# Antibody Fv mutants against a Cellvibrionales DUF2288 domain-containing protein

Target sequence: MDRDELNIQTAKISWKELEIFFAKGSAIYVSSKLDLIDVGLEIFLDNKIKIKQWISDDMVSKVSDYQAEAWTNSDATLWSLVIKPWVLVQPLKVTSFHGENKN

Starting Fv, numbered sequentially along each chain: VH: QVQLLQSGAELVRPGSSVKISCKASGYTFTSYDMHWVKQRPGQGLEWIGQIDPDDGETHYNGNFRDKATLTADKSSSTAYMHLSSLTSEDSAVYFCARSKVLLEQLDYWGQGTLVTVSA VL: DIQMTQSPASLSVSVGETVTITCRASENIGFDLIWYQQKQGKSPQLLVYAADNLADGVPSRFSGSGSGTQYSLKINSLQSEDFGSYYCQHSLRKLLTFGAGTKLEIK

Folding the sequences together gives this model.
């Protein structure tokens, strides 16, 4: 399991399709400030130190009722990555439309 | 391969204390939490507590808070459990086991240490 | 604290039979339910995690199921090596709770 394999498995999924994992308790929020693939790799490797740090910084957590409600109300689409038994979900980043990133 | 090797059997008198060791190998000791579990003869499993070997933080089953003290030595990759004020109710096999961080499944267990408390 | 009620306490069955062991939590624990197998005189071994995921090396005749407050471990076509005790476990906020166990005896 490496970054390239995890990247291929990453997908944009509607929250409606992800809600069953939230109800089950297996949905993990990942902050848009983190690289989802890096988080997935560290969870796969059981890296307690990094995972505890991210949890302490509120960057990784189980999806809260508040987040789930917000995503339901907005019909959100999120990045998703499966690291058995977890489903990691990450909000989409807003990209700049003023050409600073792409011209 | 992951291995948890526990210290040998103990025969002790009531009122004394005992210290059991659990030496870890085959993985990074500080990357997993270490748990201790009691099993009296013919009985089920009873969780005693856990320690994070990286920072020494502990959590105990309330029934064991005045009975067990958990420590860890990073330099020897060894976890310890000290049992005090022993009675016949403390006669049991004691296991160490490690856990993952997000779902606390005990994926590897030591072989067990028999403690016998007899007058 | 979460109570884990495991049933039956013991069970006598023949090789080839199908058995089901249950575990009930006193409150909703989601998928945070783990099963261990302990053969006589041995350490427990991880059998199922996250309610329905088999640990590595566990034969496919074992399966876990359930969610919320009710969970089951099923053994299809029981083999002689399957006798022993089975325990469910949950953890919440770094506190672990085991069920009382089910002793599985071969007739």
């Amino acid at each position: 399991m490496d970054r390239d394999e995890l990247n291929i498995q990453t997908a944009k999924i509607s929250w409606k399709e992800l809600e069953i994992f939230f109800a089950k308790g297996s949905a993990i929020y990942v902050s848009s400030k983190l690289d989802l693939i890096d988080v997935g790799l560290e969870i796969f490797l059981d890296n307690k130190i990094k995972i505890k740090q991210w949890i302490s910084d509120d960057m990784v957590s189980k999806v809260s009722d508040y987040q789930a409600e917000a995503w339901t109300n907005s019909d959100a689409t999120l990045w998703s990555l499966v690291i058995k038994p977890w489903v990691l979900v990450q909000p989409l980043k807003v990209t700049s439309f003023h050409g600073e990133n792409k011209n | 391969q992951v291995q948890l090797l526990q210290s040998g059997a103990e025969l002790v008198r009531p009122g004394s204390s005992v210290k059991i060791s659990c030496k870890a190998s085959g993985y990074t000791f500080t990357s997993y939490d270490m748990h201790w579990v009691k099993q009296r003869p013919g009985q089920g499993l009873e969780w005693i507590g856990q320690i994070d070997p990286d920072d020494g933080e502990t959590h105990y089953n309330g029934n064991f808070r005045d009975k067990a003290t958990l420590t860890a030595d990073k330099s020897s990759s060894t976890a310890y459990m000290h049992l005090s004020s022993l009675t016949s109710e403390d006669s049991a096999v004691y296991f160490c086991a490690r856990s993952k961080v997000l779902l606390e499944q005990l994926d590897y267990w030591g072989q067990g240490t028999l403690v016998t408390v007899s007058a | 604290d979460i109570q884990m009620t495991q049933s039956p306490a013991s069970l006598s069955v023949s090789v080839g039979e199908t058995v089901t062991i249950t575990c009930r939590a006193s409150e909703n624990i989601g998928f945070d339910l783990i099963w261990y197998q302990q053969k006589q005189g041995k350490s427990p071994q991880l059998l199922v995690y996250a309610a329905d995921n088999l640990a590595d090396g566990v034969p496919s005749r074992f399966s876990g199921s359930g969610s919320g407050t009710q969970y089951s471990l099923k053994i299809n076509s029981l083999q002689s090596e399957d006798f022993g005790s089975y325990y469910c476990q949950h953890s919440l906020r770094k506190l672990l709770t085991f069920g009382a166990g089910t002793k599985l005896e071969i007739k």

All structures and binding outcomes here were predicted by computation, not measured.

## 1. Heavy Tyr32Asn/Pro53Asn/Val101Ile

The predicted verdict on heavy Tyr32Asn/Pro53Asn/Val101Ile was essentially unchanged binding. In CDR-H1, Asn32 hydrogen-bonded to target Asp46, where tyrosine had packed. In CDR-H3, Ile101 kept valine's packing on target Lys48 and Ile51 and added a backbone hydrogen bond to Asp46. Heavy position 53 stayed peripheral. The new bonds brought no net gain, and the starting design remained the parent sequence.

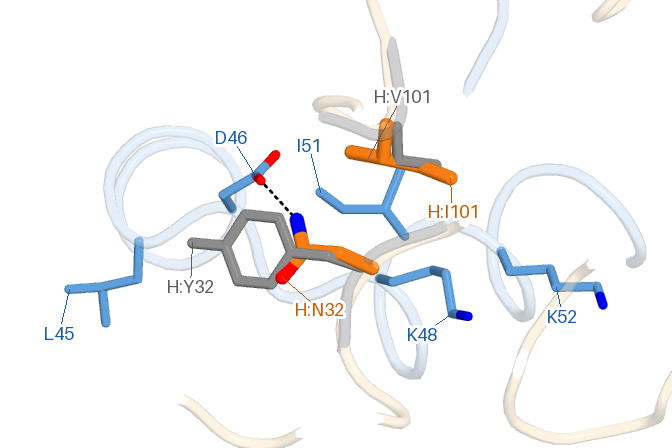
Heavy Val101Ile and Tyr32Asn near target Asp46, Lys48 and Ile51, with old side chains gray, new ones orange and target residues blue. Here and below, any dashes link polar atoms that lie close in one sampled model; the text counts only contacts that most of the models share.

## 2. Heavy Tyr32Trp/Asp55Lys and light Asn53Ser

With heavy Tyr32Trp/Asp55Lys and light Asn53Ser, predicted binding suffered badly. Previously, heavy Tyr32 had rested on target Asp46, heavy Asp55 had lain near target Lys52, and light Asn53 had contacted target Lys84. The mutant could not be placed reliably and was dropped. Crowding by tryptophan or repulsion between lysines may have contributed.

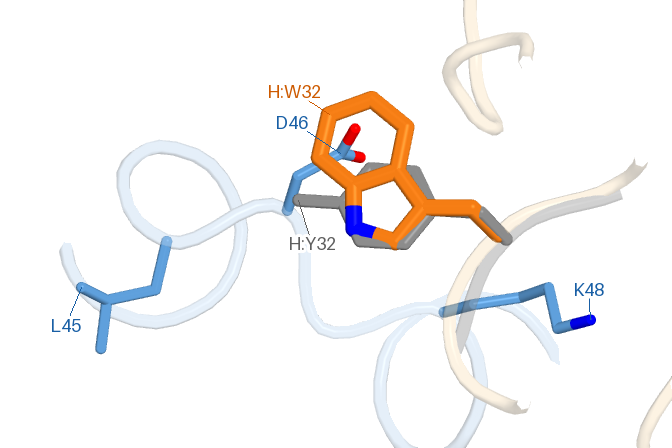
Heavy Tyr32Trp with target Leu45, Asp46 and Lys48.

## 3. Heavy Tyr32His and light Leu96Ser

When heavy Tyr32His and light Leu96Ser went into the binder, predicted affinity rose. His32 replaced tyrosine's packing with a hydrogen bond to target Asp46, and heavy Val101 gained packing and a backbone hydrogen bond there. Light position 96 had no stable target contact in either form. Histidine can donate to a carboxylate, but mutant 1 had made similar bonds without benefit, so these alone did not explain the gain. This mutant became the parent sequence.

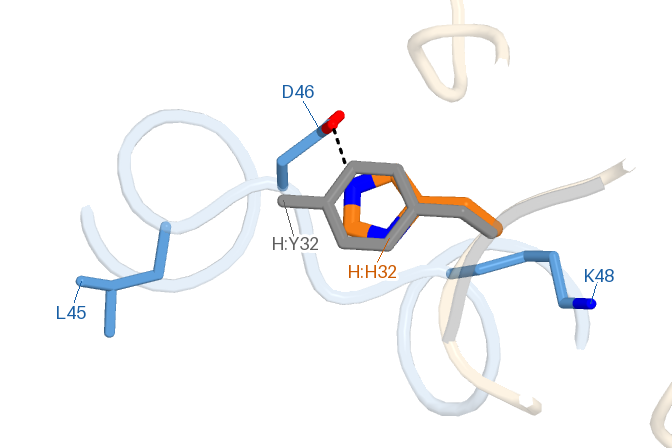
Heavy Tyr32His with target Leu45, Asp46 and Lys48.

## 4. Heavy Asp54Tyr/Leu102Trp

Introduced into this binder, heavy Asp54Tyr/Leu102Trp was a large setback for predicted binding. In CDR-H3, Leu102 had sat against target Ile43, Ile51 and Trp86. Tryptophan lost Ile43 and reached toward target Ile28, Ile55 and Val60, perhaps fitting this hydrophobic patch less well despite covering more of it. In CDR-H2, Tyr54 packed on target Ile49 but removed a negative charge near Lys48. Neither mutation was kept.

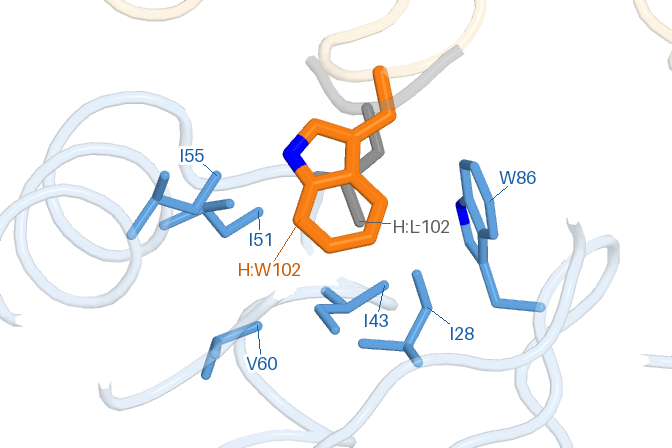
Heavy Leu102Trp among target Ile28, Ile43, Ile51, Ile55, Val60 and Trp86.

## 5. Heavy Lys100Arg and light Phe31Asn/Asp52Glu

Heavy Lys100Arg with light Phe31Asn/Asp52Glu tended to improve predicted binding. Heavy Arg100 preserved the salt bridge to target Asp46, and light Glu52 the one to target Lys24. In CDR-L1, Phe31 had lain across target Lys24, Gly25, Ser26, Pro85 and Trp86. Asparagine packed less widely but kept the backbone bond to Lys24, adding hydrogen bonds to target Ser26, Lys62 and the Gly25 backbone. A small amide plausibly suited this polar edge, although its effect was not isolated. All three mutations entered the parent sequence.

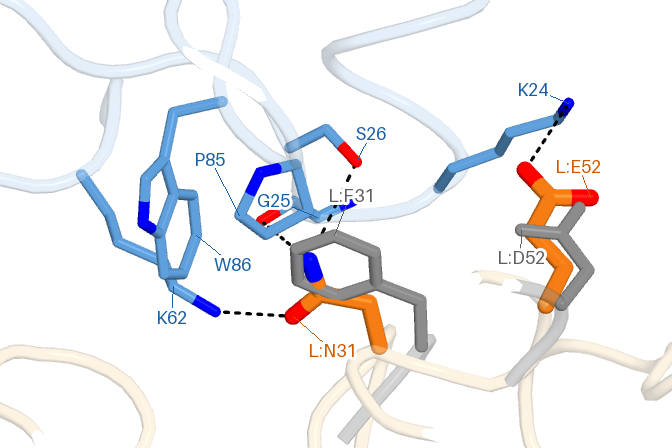
Light Phe31Asn and Asp52Glu with target Lys24, Gly25, Ser26, Lys62, Pro85 and Trp86.

## 6. Heavy Arg100Asn and light Tyr49Met

Against the target, heavy Arg100Asn with light Tyr49Met made for a much worse predicted binder. The mutations removed the positive charge paired with target Asp46 and the framework aromatic ring lying on target Pro85. Either loss could have mattered, but no dependable binding arrangement emerged to examine. The parent sequence stood.

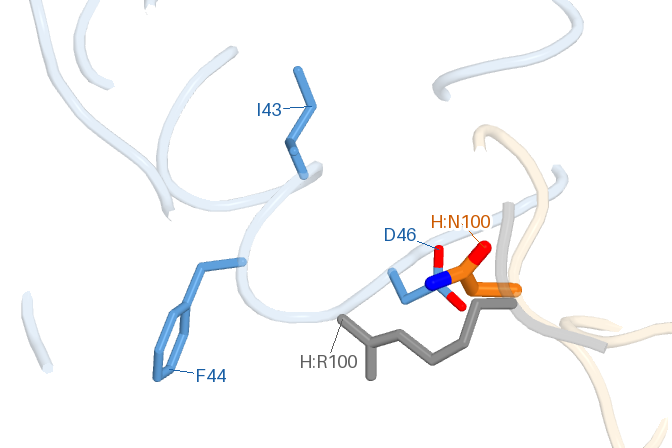
Heavy Arg100Asn with target Ile43, Phe44 and Asp46.

## 7. Heavy Glu57Asp and light Tyr49His

The computed verdict on heavy Glu57Asp with light Tyr49His was sharply reduced binding. In CDR-H2, Glu57 had formed a salt bridge with target Lys52, which the shorter aspartate apparently could not reach. Light His49 still met target Pro85, now joined by light Asn53, while light Asn31 came off target Trp86. Conserving charge and aromaticity was not enough, and the mutant was discarded.

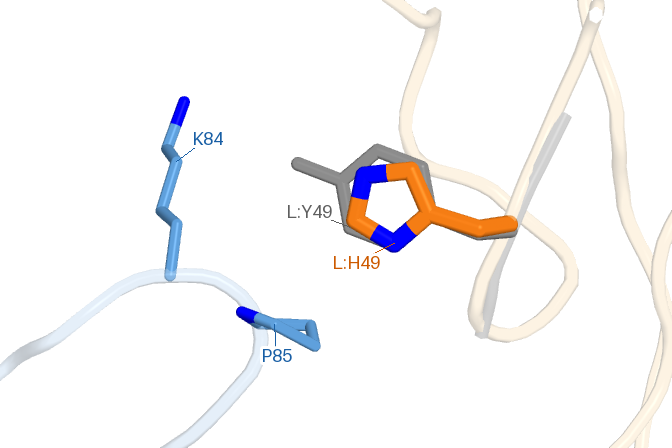
Light Tyr49His beside target Lys84 and Pro85.

## 8. Heavy Asp54Glu and light Gly30Ala/Leu54Phe

As for heavy Asp54Glu with light Gly30Ala/Leu54Phe, predicted binding suffered greatly. Heavy Glu54 and light Ala30 only grazed the target, like their predecessors, and light position 54 stayed clear of it. However, light Asn31 lost its hydrogen bonds to target Lys24 and Lys62 and its packing on Trp86, instead leaning against Lys24. The neighboring glycine may have allowed a loop shape that alanine disfavored. None of the mutations was retained.

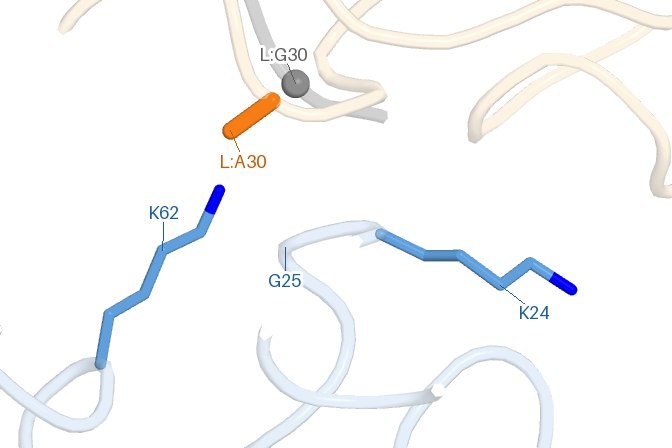
Light Gly30Ala near target Lys24, Gly25 and Lys62.

## 9. Heavy Arg100Asn and light Ala50Leu

When heavy Arg100Asn and light Ala50Leu were introduced, modelled affinity fell steeply. Heavy Asn100 still touched target Asp46 but could form no salt bridge. In CDR-L2, Leu50 spread from alanine's contact with target Pro85 onto Ser26 and Trp86. Light Asn31 lost its bonds to target Lys24 and Lys62, and light Asp32 paired with Lys62 instead. Lost charge and crowding were both plausible causes. The parent sequence was unchanged.

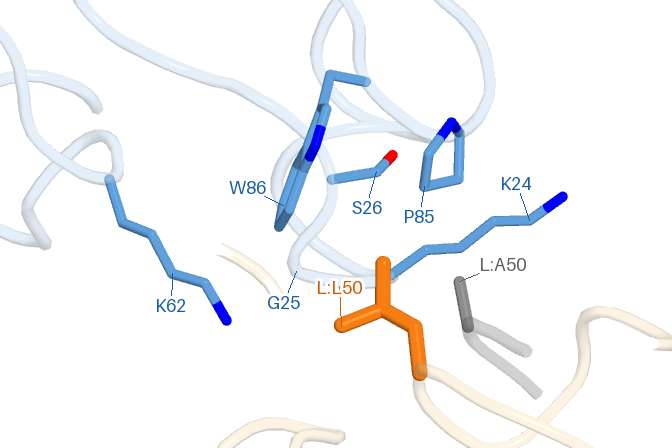
Light Ala50Leu with target Lys24, Gly25, Ser26, Lys62, Pro85 and Trp86.

## 10. Heavy Pro53Val/Leu103Ile

Heavy Pro53Val/Leu103Ile was a setback for predicted binding. Ile103 packed on target Trp86 as leucine had, and Val53, like proline, only brushed target Lys48. Heavy Glu57, though, lost its salt bridge to target Lys52, suggesting a shift in CDR-H2. Proline was not necessarily required, since mutant 1 had tolerated asparagine there. Both mutations were dropped.

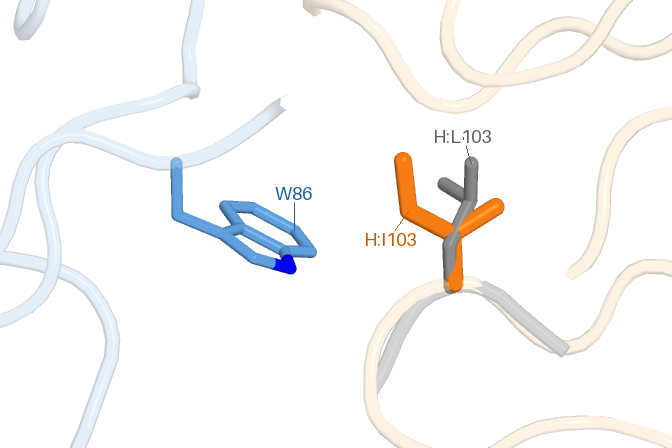
Heavy Leu103Ile against target Trp86.

## 11. Heavy Thr30Ile and light Asn53Tyr

Heavy Thr30Ile with light Asn53Tyr tended to strengthen predicted binding. Heavy Ile30 kept the backbone hydrogen bond to target Lys48 and added packing on Ile49. Light Tyr53 extended asparagine's contact with target Lys84 onto Pro85, whose ring is a good partner for an aromatic face. Each mutation added nonpolar contact without sacrificing an existing bond, which probably explained the joint gain. This mutant became the parent sequence.

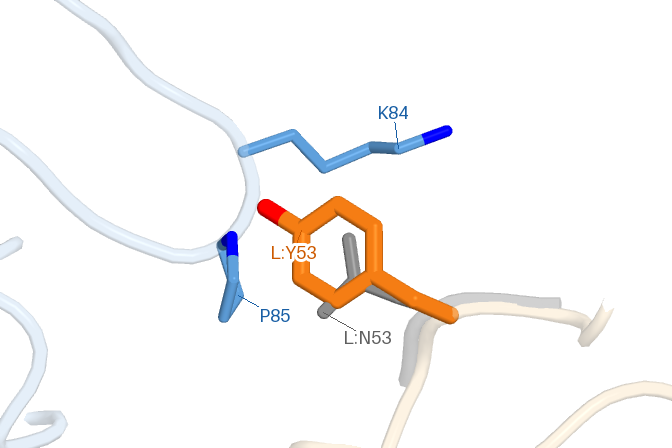
Light Asn53Tyr beside target Lys84 and Pro85.

## 12. Heavy Leu102Ile and light Asn31Gln/Ala50Pro

Heavy Leu102Ile with light Asn31Gln/Ala50Pro made for a far weaker binder in the prediction. Heavy Ile102 lost target Ile51, while light Pro50 added target Trp86 to its Pro85 contact. The longer light Gln31 gave up asparagine's bonds to target Lys24, Ser26 and Lys62 and bonded to the Ala23 backbone. Heavy Asp55 and Glu57 both lost their salt bridges to target Lys52, suggesting that the whole binder had shifted. The mutant was set aside.

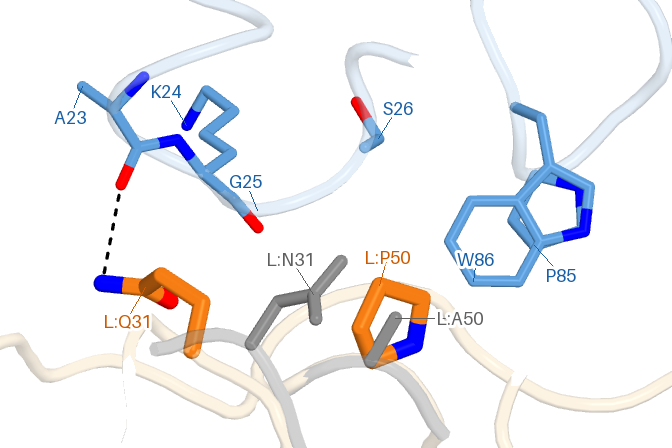
Light Asn31Gln and Ala50Pro near target Ala23, Lys24, Gly25, Ser26, Pro85 and Trp86, with the old binder laid onto the new pose.

## 13. Heavy Val101Glu and light Gly30Lys

The predicted verdict on heavy Val101Glu with light Gly30Lys was reduced binding. Heavy Glu101 kept the backbone bond to target Asp46 and the packing on Lys48 and Ile51, but put an acid near Asp46, which lost its salt bridge with heavy Arg100. Light Lys30 only skimmed the target, and light Asn31 lost its bonds to target Lys24 and Ser26, echoing the disturbance seen with alanine in mutant 8. Neither mutation was carried forward.

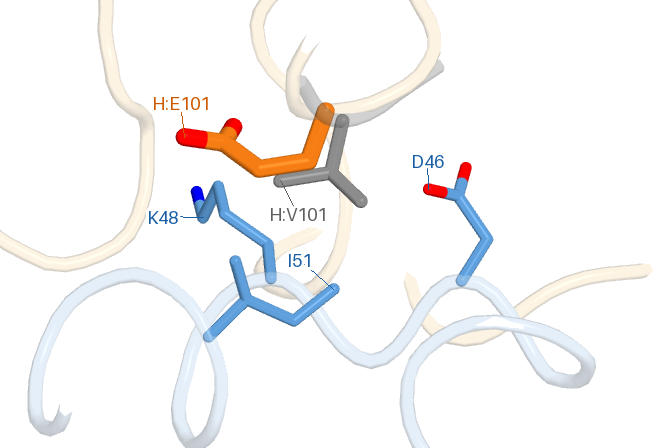
Heavy Val101Glu with target Asp46, Lys48 and Ile51.

## 14. Heavy Leu102Ile and light Glu52Ile

With heavy Leu102Ile and light Glu52Ile, computed binding suffered severely. This time heavy Ile102 kept all of leucine's partners, target Ile43, Ile51 and Trp86, although heavy His32 no longer packed on target Asp46. Light Ile52 could not replace glutamate's salt bridge to target Lys24. That was the most visible loss, but a poorer fit of heavy Ile102 could not be excluded. The parent sequence stayed.

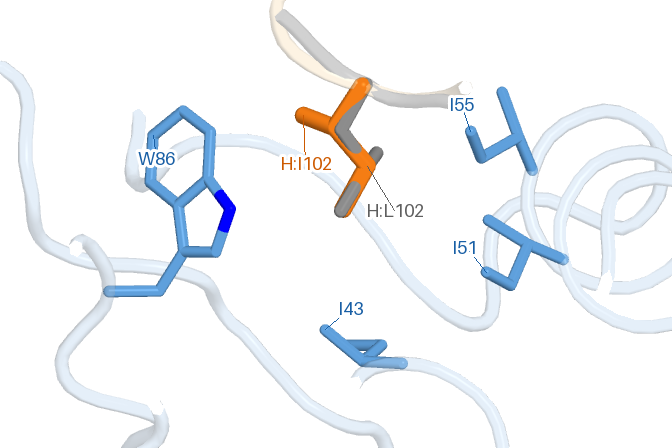
Heavy Leu102Ile among target Ile43, Ile51, Ile55 and Trp86.

## 15. Heavy Phe29Leu/Ser31Gly/Leu103Thr

When heavy Phe29Leu/Ser31Gly/Leu103Thr went in, predicted affinity rose. Thr103 kept leucine's contact with target Trp86 and added Pro85, so a smaller side chain may have allowed a closer approach. In CDR-H1, position 29 stayed off the target and position 31 remained marginal. Heavy His32 lost packing on target Asp46 and light Asn31 lost its bond to target Lys62, so the contacts explained the gain only partly. This mutant became the parent sequence.

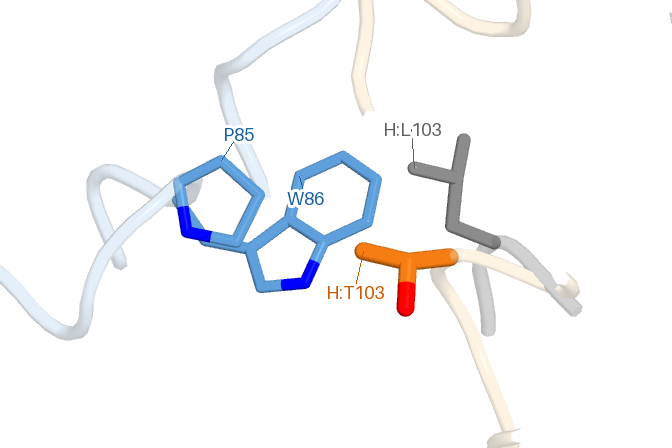
Heavy Leu103Thr against target Pro85 and Trp86.

## 16. Heavy Asp52Ala/Asp55Gly/Val101Phe

Heavy Asp52Ala/Asp55Gly/Val101Phe was a major setback for modelled binding. Heavy Asp52 had bridged target Lys48 and Lys52, and heavy Asp55 had paired with Lys52. These salt bridges vanished, along with that of heavy Glu57 and the contacts of heavy Ile30. Heavy Asp54 picked up Lys48, and Phe101 reached farther than valine, onto target Lys52 and Ile55, but this apparently could not replace the acidic cluster. The mutant was discarded.

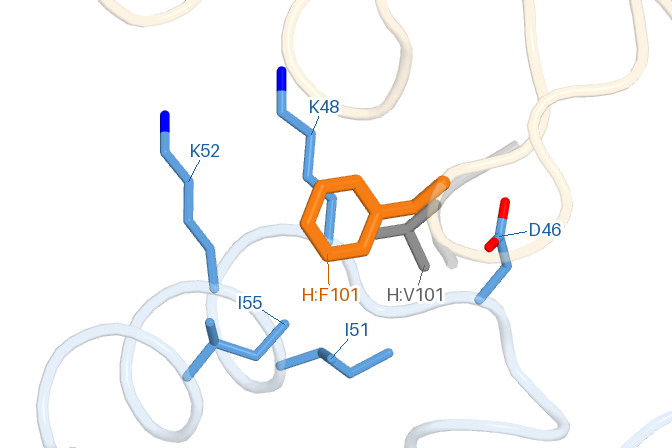
Heavy Val101Phe with target Asp46, Lys48, Ile51, Lys52 and Ile55.

## 17. Heavy Pro53Ile/Leu102Gln

Heavy Pro53Ile/Leu102Gln tended to worsen predicted binding greatly. Pro53 had made only glancing contact with target Lys48, whereas Leu102 had occupied the patch formed by target Ile43, Ile51 and Trp86. A polar amide probably suited that patch poorly, but the modelled complex was too uncertain to show it. Neither mutation was kept.

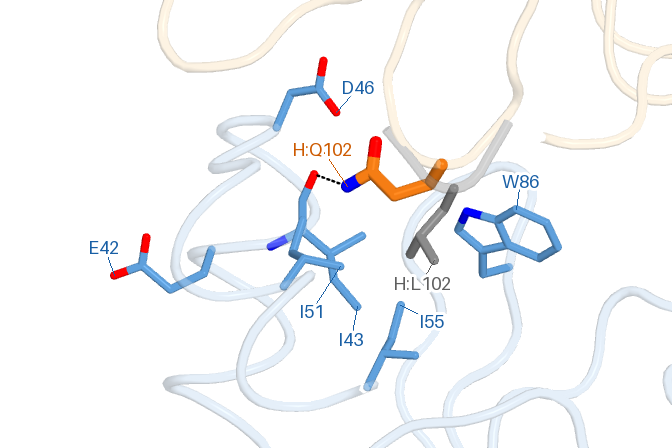
Heavy Leu102Gln with target Glu42, Ile43, Asp46, Ile51, Ile55 and Trp86.

## Final design and target preferences

Mutant 15 was the best overall, with a confidently modelled interface and far better predicted binding than the starting design. It carried heavy Phe29Leu/Thr30Ile/Ser31Gly/Tyr32His/Lys100Arg/Leu103Thr and light Phe31Asn/Asp52Glu/Asn53Tyr/Leu96Ser.

Final sequence: VH: QVQLLQSGAELVRPGSSVKISCKASGYTLIGHDMHWVKQRPGQGLEWIGQIDPDDGETHYNGNFRDKATLTADKSSSTAYMHLSSLTSEDSAVYFCARSRVLTEQLDYWGQGTLVTVSA VL: DIQMTQSPASLSVSVGETVTITCRASENIGNDLIWYQQKQGKSPQLLVYAAEYLADGVPSRFSGSGSGTQYSLKINSLQSEDFGSYYCQHSLRKLSTFGAGTKLEIK

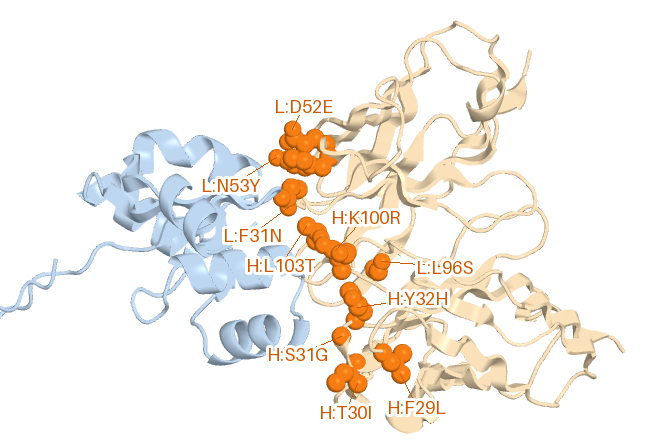
The whole final complex, with the target pale blue, the binder pale orange and side chains that differ from the start as orange spheres.

Mutations always came in groups, so the preferences at individual positions were inferred. The predictions favored acids facing the target's lysines: heavy Asp33, Asp52, Asp55 and Glu57 at Lys48 and Lys52, and light Glu52 at Lys24. Target Asp46 was best served by a positive charge at heavy 100, with His32 and the Val101 backbone of the same chain supplying hydrogen bonds.

On nonpolar surfaces, the predictions favored heavy Leu102 against target Ile43, Ile51 and Trp86, heavy Val101 on Ile51, and heavy Ile30 on Ile49. Around target Pro85 they favored light Tyr49 and Tyr53, with small residues at light 50 and heavy 103. Near target Lys24 and Ser26 they favored light Asn31, preceded by glycine.

The predictions argued against removing the salt-bridging charges, shortening heavy Glu57, placing an acid at heavy 101, or replacing heavy Leu102, light Gly30 or light Tyr49. Added bulk looked useful at heavy 30 and light 53, but not at heavy 102 or light 50.